# Nanobody substitutions against ribosomal protein uL29

The target was large ribosomal subunit protein uL29 from a Candidatus Aminicenantes bacterium.

Target sequence: MKAKEIRAMPQSEIESKISEFQDKLFKQRIQKSLGQTENPYKIKQTKKDIARLLTILAEKRSENGESEPNTKNTPTGKEK

Starting nanobody, numbered sequentially along the chain: QVQLVESGGGSVQAGGSLRLSCAASGVTLSDIFVGWFRQAPGKQREFVAAIDVFFRRIYYADSVKGRFTITRDNAKNTMYLQMDSLKPEDTAVYYCNAIVDYSPSDDYRYWGQGTQVTVSS

Backbone model:
């Protein structure tokens, strides 16, 4: 998913998408452990999508004045 | 170095219970995906149950839902599989599996040696 598309989503929709992709990652990992791998890049792509969703979710929470779990590693910049 | 050691296997009558343990070293279970797989004689290895600790999700194969319970004890760095209402079809070697996420793009997989579970009718 593109970052611009994710930033246009409400926070609740981003959270729902993270949950959906976490289930997808689980199924992909189980298939790989059983030797039933369909596409070797699926796990990598799913992990990238989850990371992007989590990053943008954290940005939206910061814009609303919400505290992050650990602020000592707070990113220095915001973008629209 | 990651090591997984299974224990708690044995023989039991149908309807009985067993608890398997998977003790981990070289990795903290609170940071990884861990699960149980099994392989019956003449069959392919199959998924049984797993915990995704980072996302706080638990998964079960349909064949064991309501009978098996996966848990963990962070203080002992150990994962457990409580197996209740055992059936002869549960007879298999049970393997502990860990998937360690060292980077966003890579996973590493580790397996234990297995523990035998035999359920008599």

Nothing here was measured: both the structures and the binding outcomes came from computational prediction.

## Phe33Lys and Asp107Met

In the binder, Phe33 of CDR1 lay against target Phe26 and Ile30, and Asp107 of CDR3 formed salt bridges with target Arg29 and Lys47. With Phe33Lys and Asp107Met, the predicted binding fell far below that of the starting design, which remained the baseline. The mutant could not be placed reliably on the target. Putting a charge on a hydrophobic patch and removing an acid from between basic residues could both have hurt.

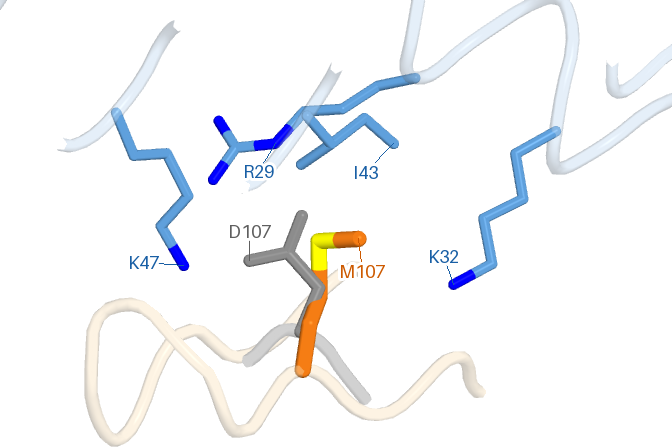
Asp107Met laid onto the starting pose near target Arg29, Lys32 and Lys47, with the old side chain gray, the new one orange and target residues blue. Throughout, dashed lines are the polar contacts of just the one model drawn; only those that persist from model to model count as bonds in the text.

## Thr28Val and Arg57Lys

Thr28 made no lasting contact, while Arg57 in CDR2 hydrogen-bonded to target Ser19 and Gln22 and paired with Asp23. Given Thr28Val and Arg57Lys, the binder was predicted to bind more readily, and this became the baseline. Lys57 kept those interactions and added a hydrogen bond to the target's Ser19 backbone. Val28 stayed clear, so the shorter lysine was the likelier cause, though it was not tested alone.

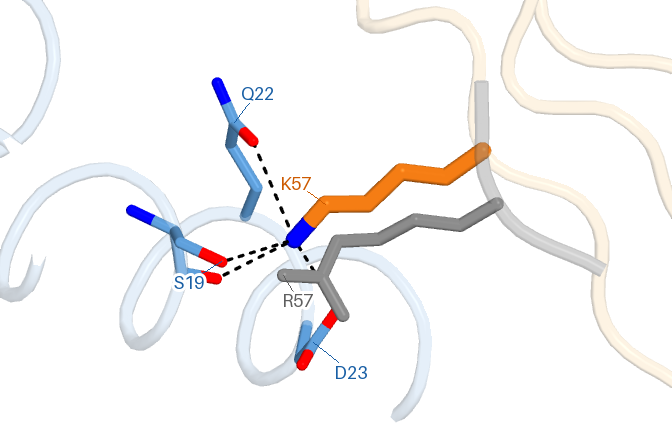
Arg57Lys beside target Ser19, Gln22 and Asp23.

## Asp31Glu, Ser103Asp and Asp106Tyr

In this baseline, Asp31 was free of the target, Ser103 grazed its Lys47, and Asp106 paired with its Lys32. Asp31Glu, Ser103Asp and Asp106Tyr yielded a looser predicted binder and were dropped. None of the new residues held a contact. The binder moved, bringing Phe55 against target Leu25 but breaking Asp107's salt bridges. Losing charge pairing along CDR3 probably outweighed the new packing.

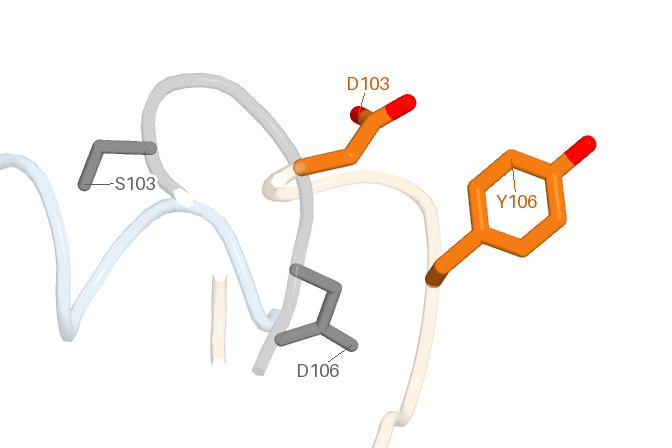
Asp106Tyr and Ser103Asp, with the old binder laid onto the new pose and no target residue near enough to draw.

## Phe55Thr and Ser105Gln

Phe55 rested on target Gln22, and Ser105 had no regular partner. The modelled grip of the Phe55Thr, Ser105Gln mutant loosened, so the baseline stood. Thr55 still met Gln22 and Gln105 found nothing, but the binder repositioned, losing Asp107's bridge to target Arg29 and Arg109's hydrogen bond to target Ser33. The large ring may have helped set the binding angle.

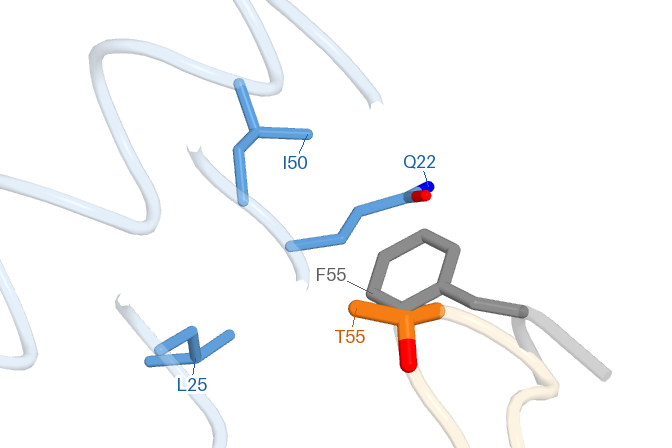
Phe55Thr near target Gln22, Leu25 and Ile50.

## Gly26Thr, Lys57Asn and Asp101Tyr

Gly26 was outside the interface. Lys57 engaged target Ser19, Gln22 and Asp23, while Asp101 paired with target Lys47 and touched Pro75. When Gly26Thr, Lys57Asn and Asp101Tyr were introduced, the computed verdict was impaired binding, and they were discarded. Asn57 kept only the hydrogen bond to Gln22. Tyr101 leaned on and hydrogen-bonded to target Arg29, which apparently did not make up for the lost salt bridges.

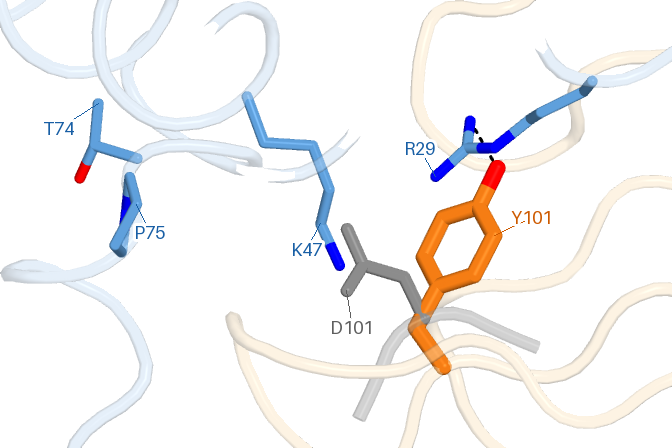
Asp101Tyr near target Arg29, Lys47 and Pro75.

## Phe54Ala and Asp101Glu

Phe54 touched Lys72 and Asn73 in the target's tail, and Asp101 paired with its Lys47. In the presence of Phe54Ala and Asp101Glu, predicted binding appeared essentially unaffected, and the baseline was retained. The longer Glu101 bridged both Arg29 and Lys47 of the target. Ala54 lost the tail, and Lys57 lost its hydrogen bond to target Gln22. These changes may have cancelled out, or each may have mattered little.

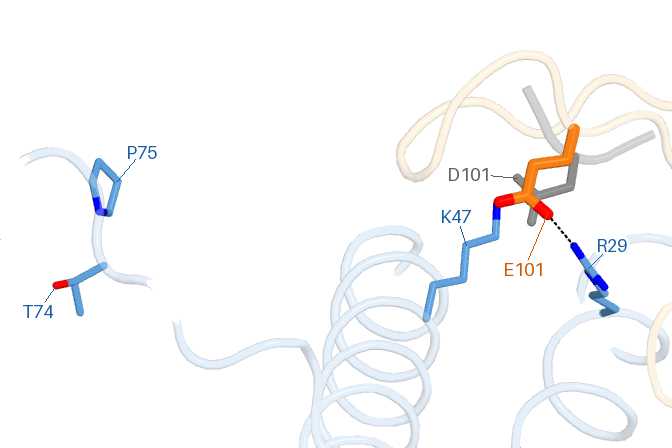
Asp101Glu with target Arg29, Lys47 and Pro75.

## Tyr102Leu, Ser103Tyr and Arg109Ala

Tyr102 and Ser103 brushed target Lys78 and Lys47, respectively. Arg109 hydrogen-bonded to target Ser33 and lay against Lys32, a like charge. With Tyr102Leu, Ser103Tyr and Arg109Ala, the mutant likely ranked below the baseline in predicted binding and was set aside. Leu102 and Tyr103 held no contacts, and Ala109 only skimmed Ser33. Thinner packing there, or a disturbed CDR3 loop, may have outweighed relief from the charge repulsion.

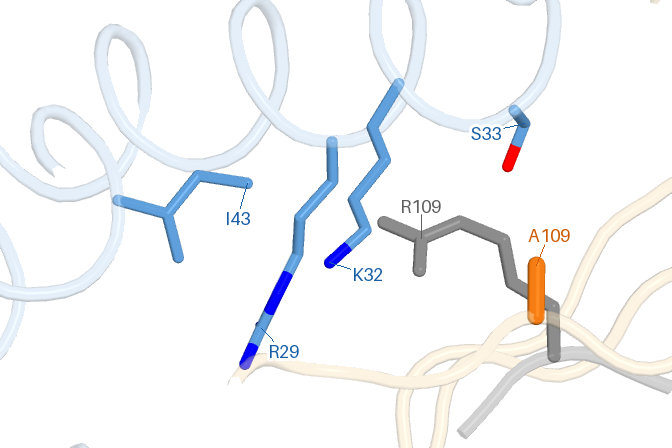
Arg109Ala near target Arg29, Lys32 and Ser33.

## Phe33Val, Tyr59Trp, Asp107Gln and Arg109Thr

Phe33 covered target Phe26 and Ile30, and Tyr59 touched Phe26 and hydrogen-bonded to Asp23. Asp107 bridged target Arg29 and Lys47, with Arg109 against Lys32 and Ser33. Carrying Phe33Val, Tyr59Trp, Asp107Gln and Arg109Thr, the binder was expected to bind less readily, and none was kept. In an altered pose, Trp59 preserved the tyrosine's contacts and Thr109 still met Ser33. Val33 and Gln107 made only glancing contacts, so lost packing and lost charge were both plausible causes.

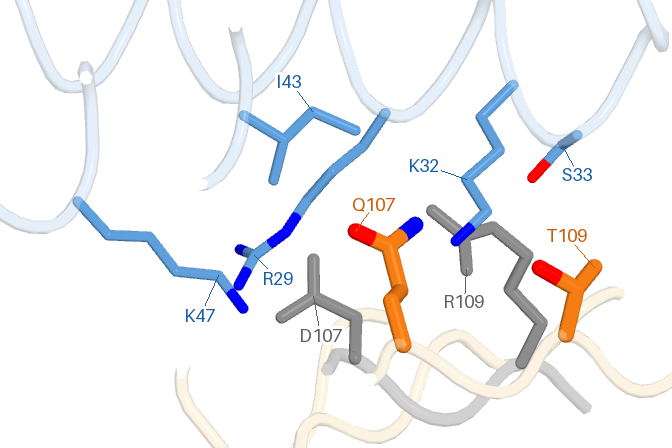
Arg109Thr and Asp107Gln near target Arg29, Lys32, Ser33 and Lys47.

## Asp107Glu and Arg109Pro

Asp107 paired with target Arg29 and Lys47, while Arg109 sat by Lys32 and bonded to Ser33. Asp107Glu and Arg109Pro yielded a predicted binder about equivalent to the baseline, which stayed in place. Glu107 kept its salt bridges, reached target Ile43 and added a backbone hydrogen bond with Lys32. Pro109 rested on Ser33 without the charge repulsion, suggesting that the arginine was replaceable.

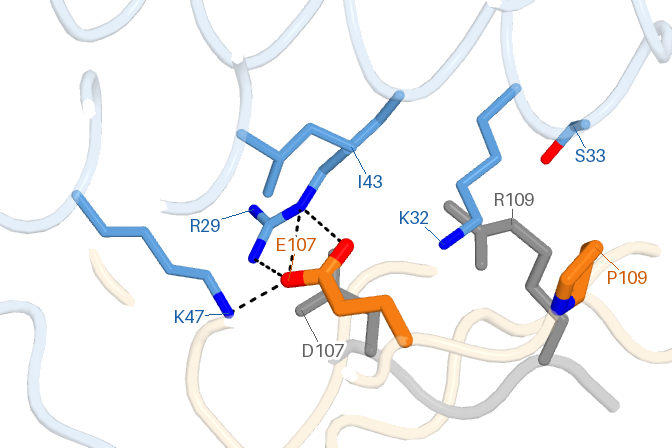
Asp107Glu and Arg109Pro with target Arg29, Lys32, Ser33, Ile43 and Lys47.

## Phe33Trp, Phe55Leu and Ser103Thr

Phe33 contacted target Phe26 and Ile30, Phe55 contacted Gln22, and Ser103 just reached Lys47. The computed grip of the Phe33Trp, Phe55Leu, Ser103Thr mutant slackened, and it was not carried forward. Trp33 traded Phe26 for target Arg29, Leu55 added target Leu25 and Ile50, and Thr103 made no contact. The binder settled differently, separating Lys57 and Tyr59 from target Asp23, and Asp107 from Arg29. The extra packing seemed a poor exchange for those polar anchors.

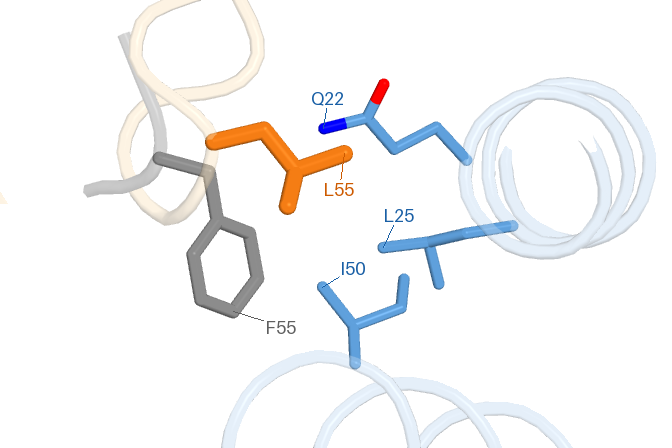
Phe55Leu near target Gln22, Leu25 and Ile50, with the old binder laid onto the new pose.

## Lys57Leu, Ile99Tyr and Asp101Tyr

Lys57 and Asp101 paired with target Asp23 and Lys47, respectively, and Ile99 lay against target Arg29. For Lys57Leu, Ile99Tyr and Asp101Tyr, the predicted verdict was severe impairment, leaving the baseline unchanged. No trustworthy binding arrangement emerged. Charge pairs had been removed from both CDR2 and CDR3, and the tyrosines may also have crowded Arg29.

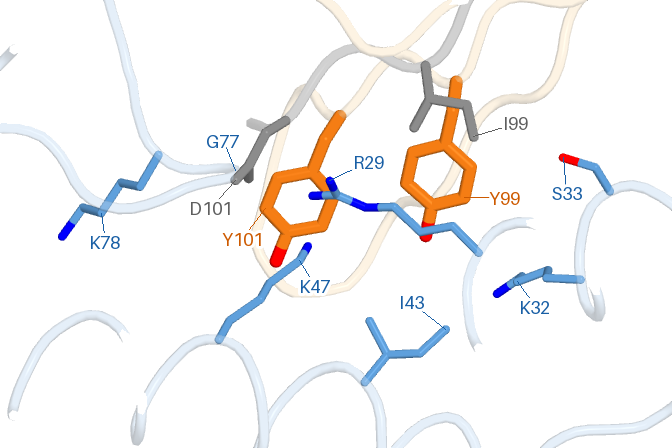
Asp101Tyr and Ile99Tyr near target Arg29, Lys32 and Lys47.

## Phe54Ala and Arg109Pro

Phe54 touched target Lys72 and Asn73, and Arg109 touched Lys32 and Ser33. With Phe54Ala and Arg109Pro present, modelled binding appeared about the same, so neither was adopted. Ala54 let go of the tail, while Pro109 stayed on Ser33. Hydrogen bonds from Lys57 to target Gln22 and from Asn97 to Ser33 also disappeared, suggesting that these bonds and the tail contacts contributed little.

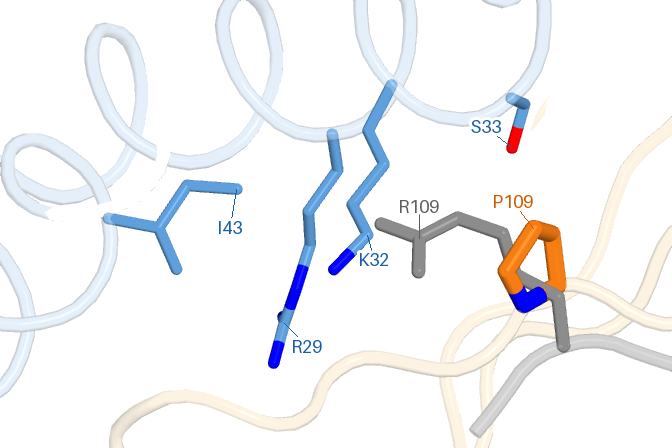
Arg109Pro beside target Lys32 and Ser33.

## Tyr59Phe and Asp101Met

Tyr59 hydrogen-bonded to target Asp23 and lay on Phe26, while Asp101 paired with target Lys47. With Tyr59Phe and Asp101Met, predicted binding ranked below the baseline, and both were rejected. Phe59 kept the ring contact but had no hydroxyl for Asp23. Met101 lay against target Arg29 with no charge to offer. Either loss could have been responsible.

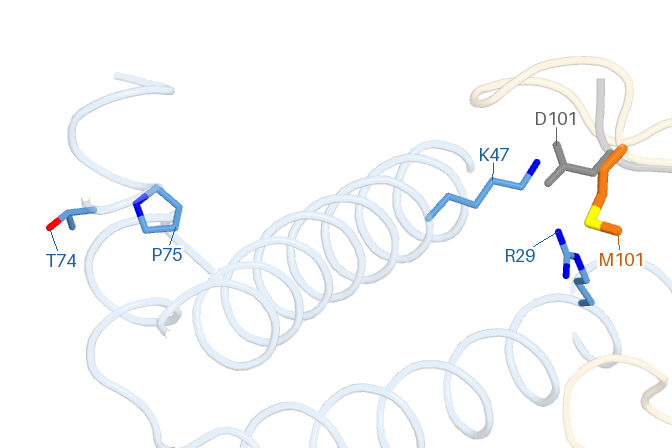
Asp101Met near target Arg29, Lys47 and Pro75.

## Phe33Ile, Asp101Glu and Asp107Glu

Phe33 lay on target Phe26 and Ile30. Asp101 paired with target Lys47, and Asp107 with both Arg29 and Lys47. Given Phe33Ile, Asp101Glu and Asp107Glu, the binder was predicted to bind more readily and became the baseline. Each glutamate bridged both basic residues, and Ile33 met Arg29. The binder's Ala50 reached target Phe26, and Pro104 gained a backbone hydrogen bond with Lys47. Each glutamate had earlier appeared in a neutral mutant, so the gain may have required Ile33 or the combination.

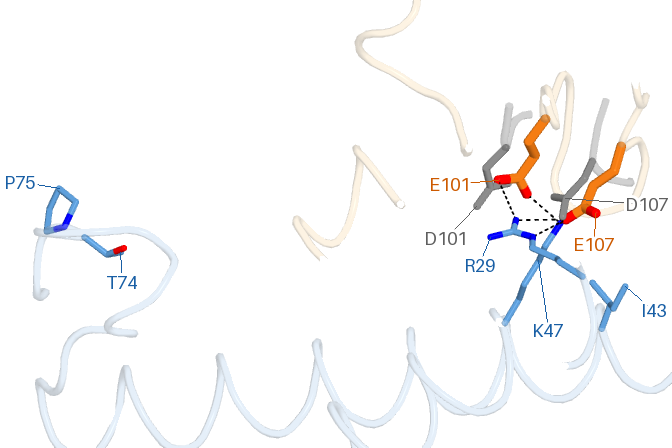
Asp101Glu and Asp107Glu with target Arg29, Ile43 and Lys47.

## Arg56Lys, Tyr59Arg and Pro104Leu

Arg56 grazed target Asn70, Tyr59 engaged Asp23 and Phe26, and Pro104's backbone bonded to Lys47. Arg56Lys, Tyr59Arg and Pro104Leu yielded a looser binder in the prediction and were dropped. Arg59 formed a salt bridge with Asp23, and Leu104 kept the backbone bond while leaning on target Lys44 and Lys47. Lys56 had no partner, and Lys57 lost its bond to the target's Ser19 backbone. These largely favorable contacts did not explain the decline.

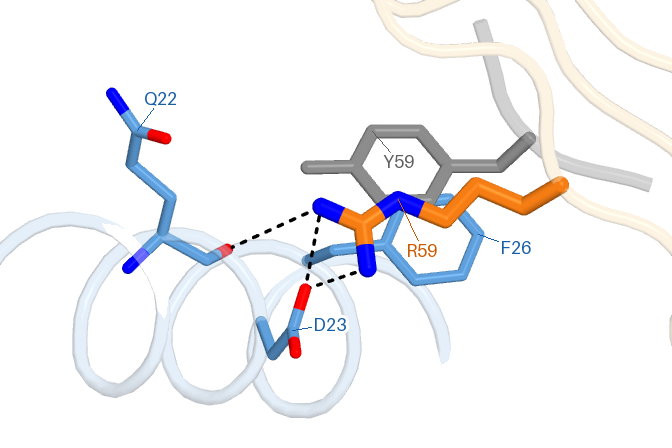
Tyr59Arg beside target Gln22, Asp23 and Phe26.

## Ile33Leu, Lys57Thr, Tyr59Phe and Pro104Ser

Ile33 touched target Arg29, Lys57 and Tyr59 both held Asp23, and Pro104 bonded to Lys47. The predicted grip of the Ile33Leu, Lys57Thr, Tyr59Phe, Pro104Ser mutant loosened, and the baseline stood. Leu33 still met Arg29 and Phe59 still met target Phe26, but the binder moved, and Thr57 and Ser104 held nothing. Abandoning Asp23 was a likely contributor.

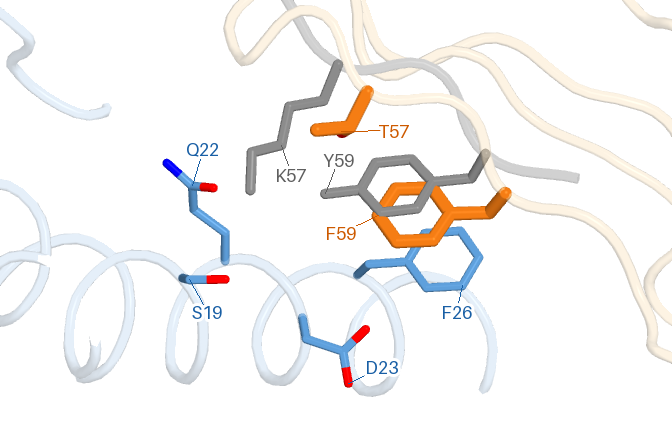
Tyr59Phe and Lys57Thr near target Ser19, Gln22, Asp23 and Phe26.

## Leu29Glu, Ser30Leu, Ser105Asp and Arg109Pro

The binder's Leu29, Ser30 and Ser105 had no consistent contacts. Arg109 hydrogen-bonded to the target's Ser33 and Arg29 backbone, close to the like-charged Lys32. When Leu29Glu, Ser30Leu, Ser105Asp and Arg109Pro were introduced, the computed verdict was improved binding, and all were kept.

Asp105 formed a new salt bridge with target Lys44, Pro109 rested on Ser33, and Glu29 and Leu30 stayed clear. As the binder readjusted, its Ile32 reached target Arg29 and its Ile33 reached Phe26, though Glu101 lost its bridge to Arg29. Since Arg109Pro had appeared in neutral mutants, Asp105 was a plausible source of the gain, but it was never isolated.

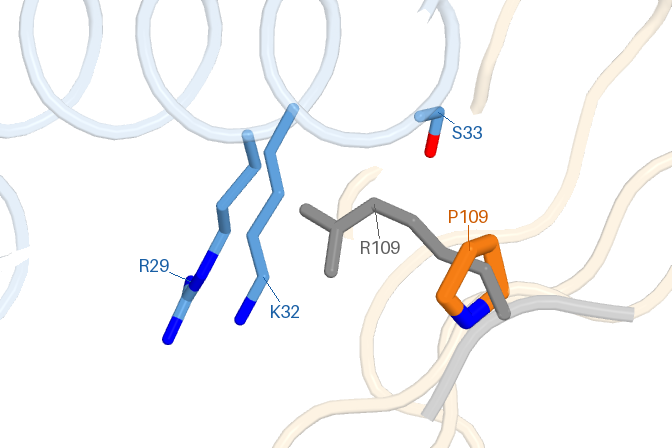
Arg109Pro with target Arg29, Lys32 and Ser33.

## What the predictions favored against uL29

That last mutant was the best overall. It carried Thr28Val, Leu29Glu, Ser30Leu, Phe33Ile, Arg57Lys, Asp101Glu, Ser105Asp, Asp107Glu and Arg109Pro. Its predicted binding was far better than the starting design's, with moderate confidence in the interface.

Final sequence: QVQLVESGGGSVQAGGSLRLSCAASGVVELDIIVGWFRQAPGKQREFVAAIDVFFRKIYYADSVKGRFTITRDNAKNTMYLQMDSLKPEDTAVYYCNAIVEYSPDDEYPYWGQGTQVTVSS

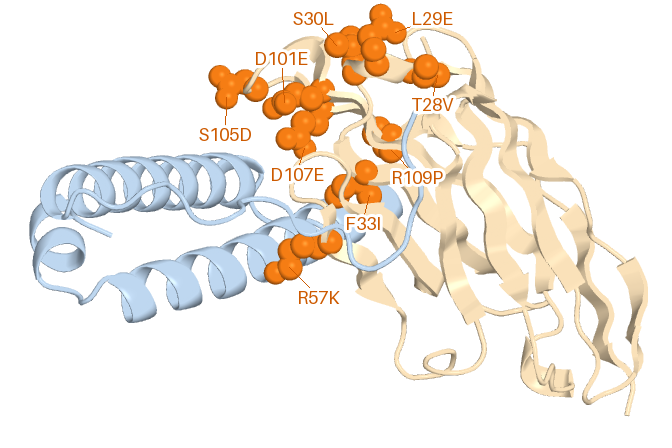
The whole final complex, with the target pale blue, the binder pale orange and side chains that differ from the start as orange spheres.

The predictions favored an acidic CDR3 facing the target's basic residues: Glu101 at Lys47, Asp105 at Lys44, and Glu107 at Arg29 and Lys47. At binder position 109, proline maintained contact with target Ser33 without putting a positive charge beside Lys32.

In CDR2, they favored Lys57 and Tyr59 together on target Asp23, with Phe55 against Gln22. The target's hydrophobic Phe26, Ile30 and Leu34 were covered by the binder's Ile33, Ala50 and Tyr59 and by framework Phe37, Arg45 and Phe47. The framework residues were never varied, so their preferences remained untested.

Because substitutions came in groups, the warnings rest on recurring patterns. Predicted binding fell in every mutant that removed the acid at binder position 101 or 107, removed the positive charge at 57, or replaced Phe55, Tyr59, Ser103 or Pro104. At position 33, only isoleucine appeared in a mutant with a predicted gain. Above all, the predictions argued against giving up the salt bridges on either side of the hydrophobic patch in exchange for more packing.